The target was F(420)H(2) dehydrogenase subunit C.

Target sequence: MTENTRMNEEQMAEKINAAFPEGITSIAISPRRIFMTINKDILLKLCNALKDEFGFEHVSCVCGVDMKTHFQTVYHISSYSNKVVAEIVVDNIPRDKPEVDSIAPLWGGANWHERETYDMYGIIFKGHPKMERILLQDDFGFFPLRKDYDVGRRVA

Starting binder sequence: PSRADILRRLASNKDYLVFRFGDEAYADEAKRIFKAAGDDDDKLIEAIKNFMAFAEKIAKEDPDFDLEDMRNSAIYKLAARVLEDNGLEVPHH

Structure prediction before any mutation:
């Protein structure tokens, strides 16, 4: 007879890996943490599973990273019931079409983080309810945390 | 606009600072730190250093404050880039 109803990070990683045989490029664990690097194509499906099957309730981080040749987005999402934090990197976001699906419809706490990331990097979160600049009014296509910002001076 | 100009815009936005610090008193202090610099770029460098020191002080005193999340924020990253634009080292970078 099994007693344990809480899923630890090892059990969770096993189930996630089995459920997503493609799209996870790396998965690792440490005490109470799961680290995943994924393709953007599975972001929404993975996050829906995290919410509905693994009890993830809270987004504490959404941010962008400029890798020069491409972008990444980074997510910290918590399951308080299982005492696990998922640290997710969406890798290989094309610089010339910098788009990923928004997770704001799943967790409202991501809303401001995604808008902040858009403001700074120009990464578009598809499906975000209000994807517009909120911090940098009237700035004409400038994304100041891009590594080529000073080189890519305004044409207009 | 320069990164310094954009940093000044963020640092004057109280709603953004409250979002990032999670506390109105912390947001007010951060705003005050940057306001002291005015339009003077040398004073802005000092304000950035004071801002980063303030975030570290909060992290040591307040267990609910997430310094890693602050370091990933737009205001912190812009501040770090302004230091780098001026040939200066960024703490913990």
């Amino acid at each position: 007879m099994t007693e344990n109803t809480r899923m630890n990070e090892e059990q969770m990683a096993e189930k996630i890996n089995a459920a997503f045989p493609e799209g996870i490029t790396s998965i690792a664990i440490s005490p109470r943490r799961i680290f995943m690097t994924i393709n953007k194509d599975i972001l929404l499906k993975l996050c829906n599973a995290l919410k509905d099957e693994f009890g993830f309730e809270h987004v504490s981080c959404v941010c962008g990273v400029d890798m020069k040749t491409h972008f990444q987005t980074v997510y910290h999402i918590s399951s308080y019931s299982n005492k696990v934090v998922a640290e997710i990197v969406v890798d290989n976001i094309p610089r010339d079409k910098p788009e990923v699906d928004s997770i704001a419809p799943l967790w409202g706490g991501a809303n401001w983080h995604e808008r902040e990331t858009y403001d700074m990097y120009g990464i578009i979160f598809k499906g975000h309810p209000k994807m517009e600049r909120i911090l940098l009014q009237d700035d004409f296509g400038f994304f100041p945390l891009r590594k080529d910002y000073d080189v890519g001076r305004r044409v207009a | 606009p320069s990164r310094a100009d954009i940093l000044r815009r963020l640092a004057s936005n109280k709603d953004y600072l409250v979002f990032r610090f999670g506390d109105e008193a912390y947001a007010d202090e951060a705003k005050r730190i940057f306001k002291a610099a005015g339009d003077d770029d040398d004073k802005l460098i000092e304000a950035i250093k004071n801002f980063m020191a303030f975030a570290e002080k909060i992290a040591k005193e307040d267990p609910d404050f997430d310094l890693e999340d602050m370091r990933n924020s737009a205001i912190y990253k812009l501040a770090a880039r302004v230091l780098e634009d001026n040939g200066l080292e960024v703490p913990h970078h």

All structures and changes in binding described here were predicted by computer rather than measured.

## Design 1: A74->Y

Binder A74, in helix 6, lay against target E116 and M120, its backbone hydrogen-bonded to E116. A74->Y was predicted to weaken binding greatly relative to the start. The tyrosine could not be placed reliably, so crowding by its ring was only a plausible explanation.

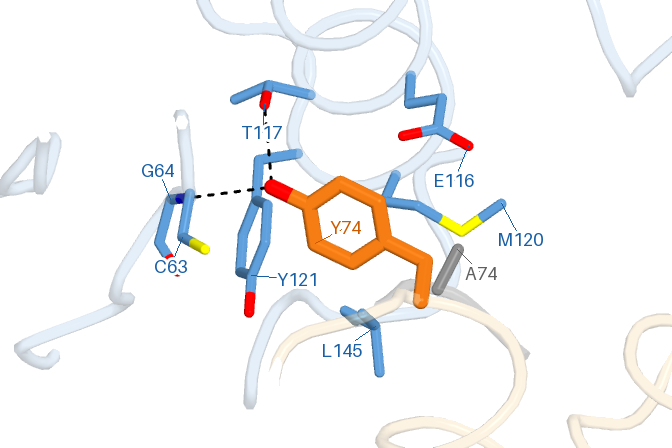
A74->Y, with the old side chain gray, the new one orange and target residues, including E116 and M120, blue. Here and below, any dashes link polar atoms that lie close in one sampled model; the description keeps to bonds found in a majority of the models.

## Design 2: P1->R and A74->Q

A74->Q was paired with an edit to the binder's terminal P1, which touched target F142 and Y149. The modeled complex suggested much looser binding than the start. R1 added a salt bridge to target D139, and Q74 still met target E116 and M120 but lacked the backbone hydrogen bond. Position 74 may have had little room, although either edit could have contributed.

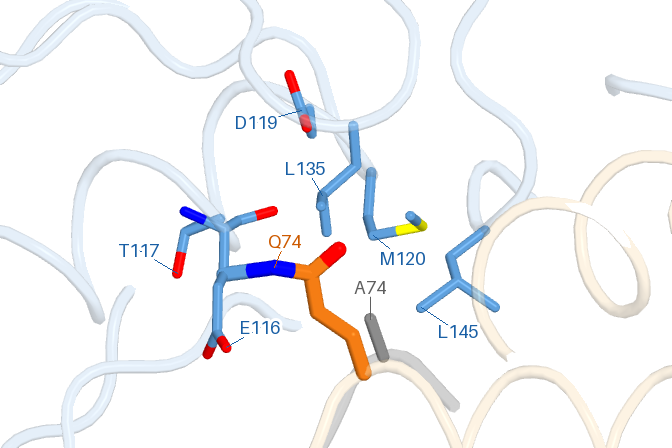
A74->Q beside target E116, T117 and M120.

## Design 3: R20->G and L78->W

Binder R20, in helix 2, formed a salt bridge with target E116, while L78, in helix 6, touched target M120, P144 and L145. Compared with the start, the edits produced much looser predicted binding. Glycine gave up the salt bridge, and tryptophan traded target M120 for Y149. A more flexible helix or an oversized ring could have been responsible.

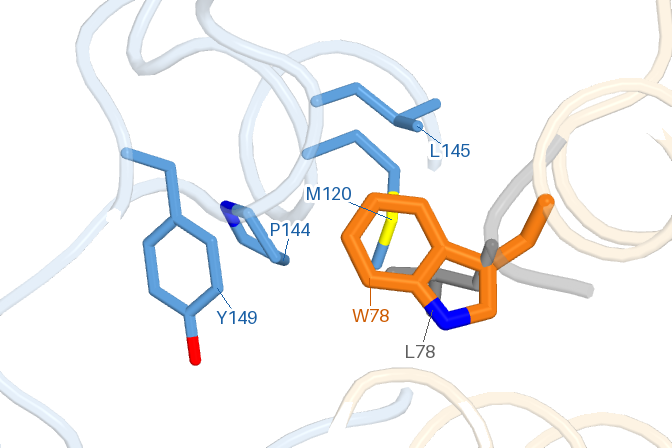
L78->W among target M120, P144, L145 and Y149.

## Design 4: R3->L and D66->S

Binder R3, in helix 1, hydrogen-bonded to the backbone of target P144 and leaned on Y149; the binder's loop residue D66 had no lasting contact. The edits were predicted to strengthen binding greatly, and both were carried forward. L3 nestled against target P144 and Y149, binder P1 and I6 reached target F140, and binder L10 reached target M120. Leucine probably suited these proline and aromatic rings, but its effect was not separated from that of S66, which stayed off the interface.

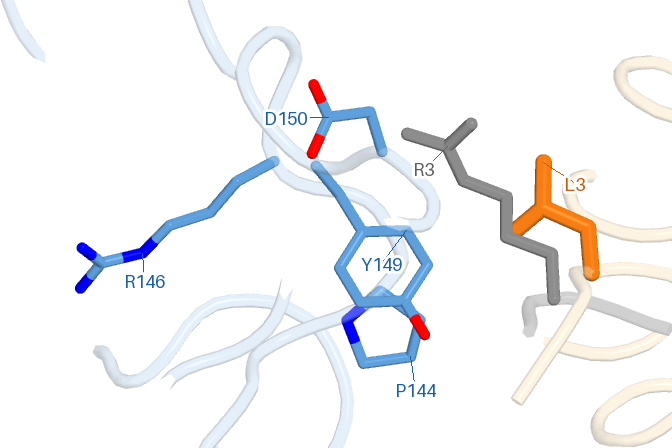
R3->L beside target P144 and Y149.

## Design 5: R20->A

In the best design so far, binder R20 hydrogen-bonded to target H113 and paired with E116. The model suggested that R20->A left binding about the same, and it was not kept. Alanine made neither contact, implying that these polar bonds brought little net benefit, perhaps because they competed with water.

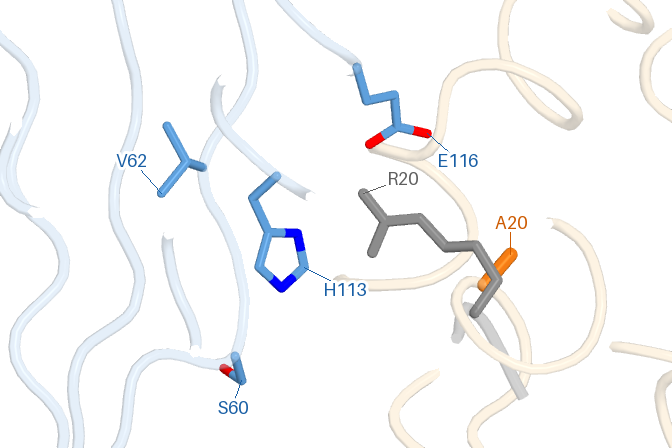
R20->A near target H113 and E116.

## Design 6: D69->E and K77->R

Binder D69, in helix 5, hydrogen-bonded to target S60 and H76. Binder K77, in helix 6, bonded to target Y121 and the G64 backbone and lay along L145. Against the best design so far, the edits produced looser predicted binding. R77 preserved the lysine's contacts, but E69 lost its hydrogen bonds and binder E68 lost a salt bridge to target R33. With both charges conserved, the longer side chains may have fitted less well.

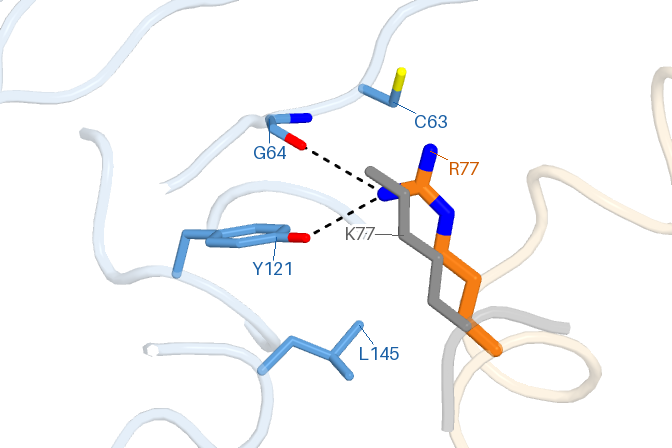
K77->R with target G64, Y121 and L145.

## Design 7: F19->S

Binder F19, in helix 2, rested against target W112 and H113. F19->S was predicted to leave binding essentially as it was, and was not adopted. Serine still touched W112, and the phenyl ring appeared dispensable in this sequence.

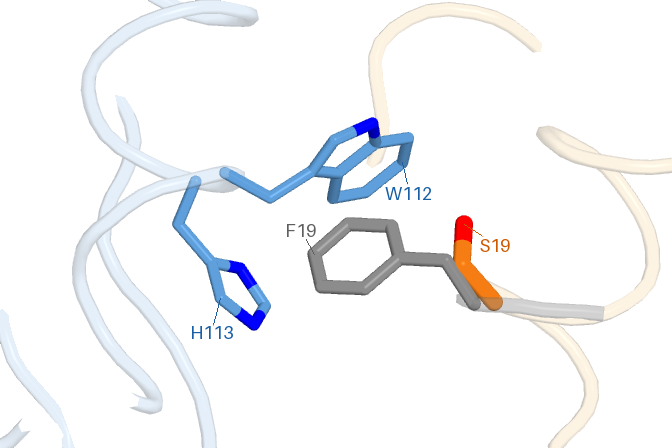
F19->S beside target W112 and H113.

## Design 8: K77->W

This edit removed the binder amine that bonded to target G64 and Y121. The modeled complex suggested far looser binding than the best design so far. Tryptophan retained contact with target L145 but made neither hydrogen bond. The site probably needed a donor on a long, flexible side chain.

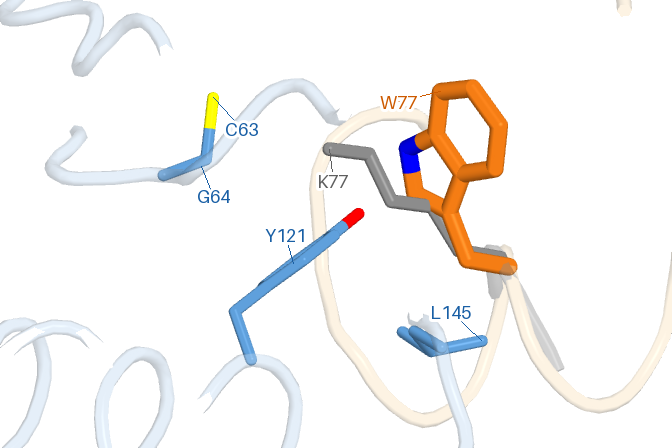
K77->W with target G64, Y121 and L145.

## Design 9: I6->E and R9->A

In binder helix 1, I6 touched target F140, P144 and Y149, whereas R9 only grazed target L135, L136 and Q137. The pair produced much looser computed binding than the best design so far. E6 held only P144, A9 brushed L135, and binder L10 left target M120. A charge on a nonpolar patch was the likelier cause, though neither edit was tested alone.

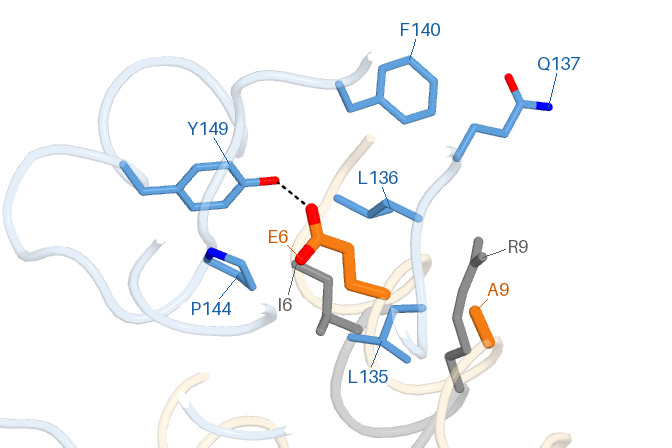
I6->E and R9->A near target L135, F140, P144 and Y149.

## Design 10: F19->L and S73->K

Binder F19 lay against target W112 and H113, and the binder's loop residue S73 skimmed target E116. The edits were predicted to weaken binding. Leucine lost H113, and lysine formed no salt bridge with E116. Either reduced packing or added bulk next to binder A74 might have accounted for the decline.

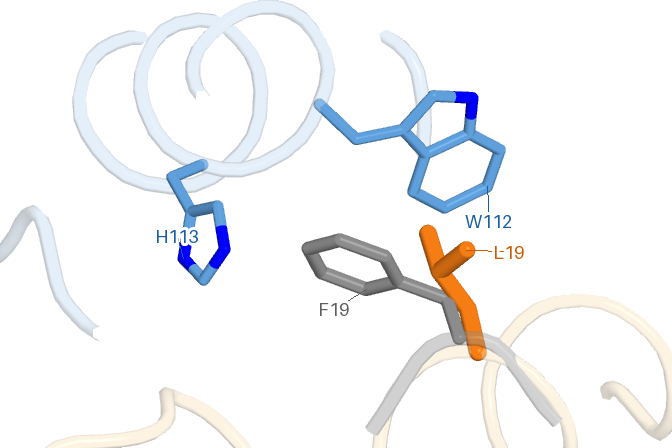
F19->L beside target W112 and H113.

## Design 11: D69->I

Binder D69 offered its carboxylate to target S60 and H76. The model suggested that D69->I made little difference to binding, and aspartate was retained. Isoleucine touched S60 without either hydrogen bond, so their loss alone was unlikely to explain design 6.

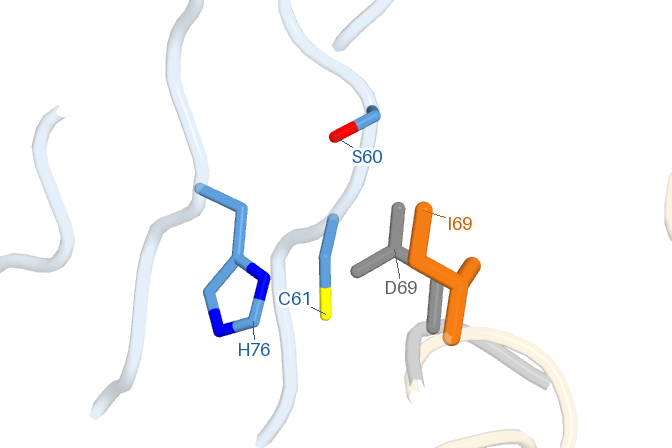
D69->I near target S60, C61 and H76.

## Design 12: R20->H

Binder R20 still engaged target H113 and E116. Compared with the best design so far, R20->H produced tighter predicted binding and was carried forward. Histidine lay against E116 and hydrogen-bonded to it. Since alanine had been neutral here, the gain probably came from the fit of the compact polar ring more than from removing arginine.

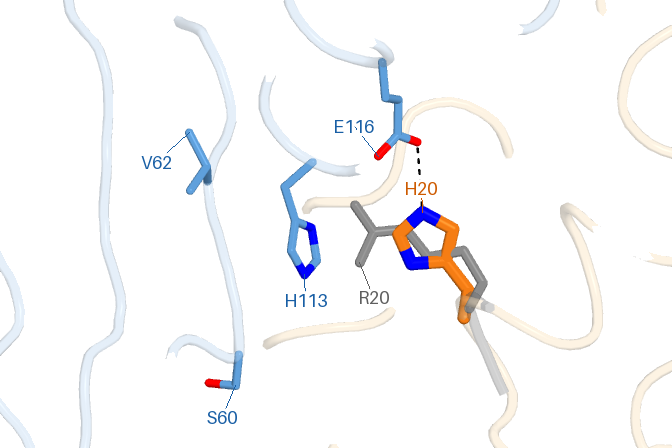
R20->H near target H113 and E116.

## Design 13: A4->L and F19->S

Binder A4, in helix 1, had no lasting contact, while F19, now next to H20, touched target W112 and H113. The edits were predicted to weaken binding. L4 found no partner, S19 exchanged the ring's packing for a backbone hydrogen bond to H113, and binder L3 lost target P144. Poorer packing was a possible cause, but this design could not separate the edits.

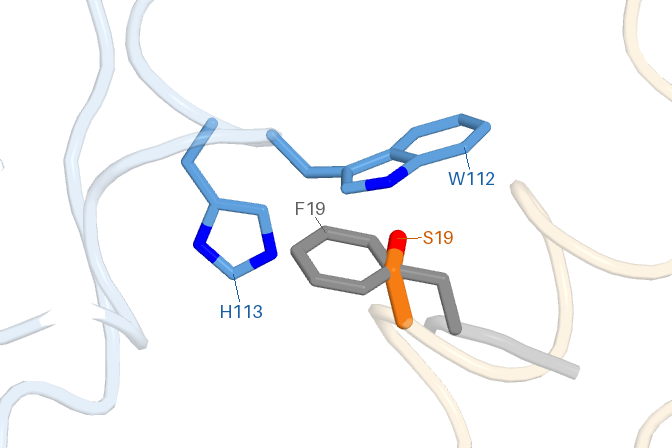
F19->S with target W112 and H113.

## Design 14: N72->A

Binder N72, in helix 5, sat against target C61 and C63. The modeled complex suggested essentially unchanged binding, and N72->A was set aside. Alanine still reached C63, so the amide apparently contributed little.

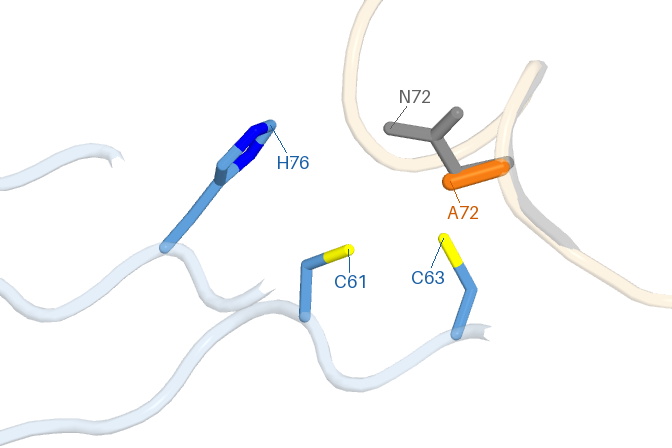
N72->A beside target C61 and C63.

## Design 15: R8->M and N86->E

Binder R8, in helix 1, had no regular target partner, and N86, in helix 6, only brushed target R154. The edits produced predicted binding comparable to the best design so far and were not kept. Neither new residue held a contact, as suited positions outside the core interface.

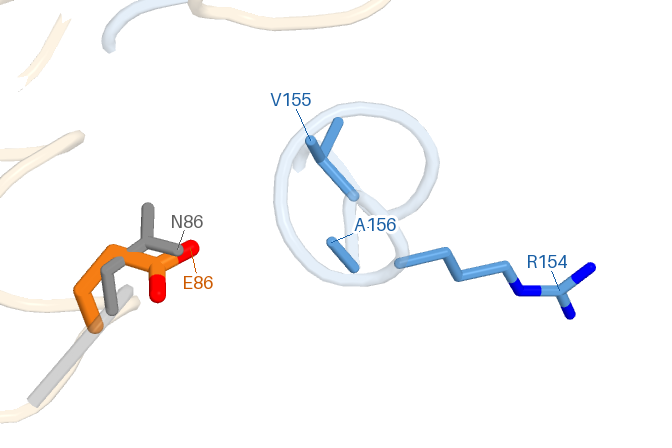
N86->E near target R154, V155 and A156.

## Design 16: F19->S with H20 present

The binder ring that touched target W112 and H113 was again removed, with no accompanying edit. F19->S was predicted to weaken binding greatly. Serine touched W112 and bonded to H113 through its backbone, binder H20 also bonded to H113, and binder L3 lost target P144. The same edit had been neutral beside R20, suggesting that the histidine arrangement depended on F19, although the contacts did not explain the size of the loss.

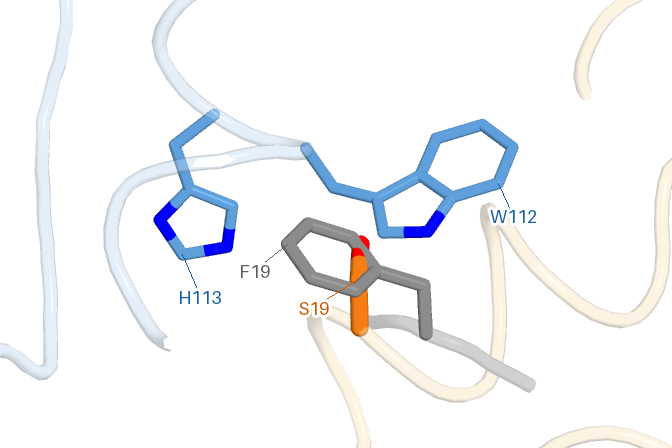
F19->S next to target W112 and H113.

## Design 17: N72->R and R81->K

Binder N72 touched target C61 and C63, while R81, in helix 6, made glancing contact around target L145. The model suggested that the edits left binding about level with the best design so far, and neither was kept. R72 added contact with target V74 and a salt bridge to E87, and K81 grazed target D150. The cost of desolvating charges may have offset the added contacts.

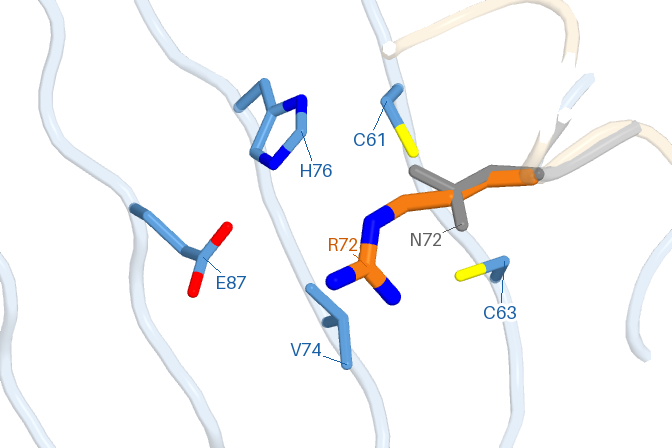
N72->R among target C61, C63, V74 and E87.

## What the predictions favored

The best design overall was design 12, which carried R3->L, D66->S and R20->H and was predicted to bind far more tightly than the start.

Final binder sequence: PSLADILRRLASNKDYLVFHFGDEAYADEAKRIFKAAGDDDDKLIEAIKNFMAFAEKIAKEDPDFSLEDMRNSAIYKLAARVLEDNGLEVPHH

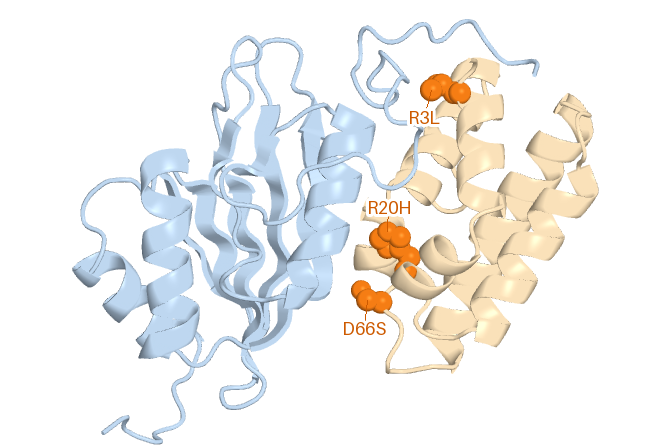
The final complex, with the target pale blue, the binder pale orange and side chains that differ from the start as orange spheres.

The predictions favored nonpolar side chains at binder positions 3 and 6, facing target P144 and Y149, although that evidence came from paired edits. Around target W112, H113 and E116, they favored binder F19 and H20 together. Position 74 did best as a small alanine against target E116 and M120, and position 77 as a flexible hydrogen-bond donor, lysine, reaching target G64 and Y121. Binder L10 and Y16 also lined the interface but were never varied.

The changes to avoid, by these predictions, were bulk at binder position 74, tryptophan at 77, serine at 19 beside H20 and, less certainly, negative charge at 6 or a large ring at 78. Positions 69 and 72 tolerated nonpolar replacements, and an extra salt bridge was no assurance of tighter predicted binding.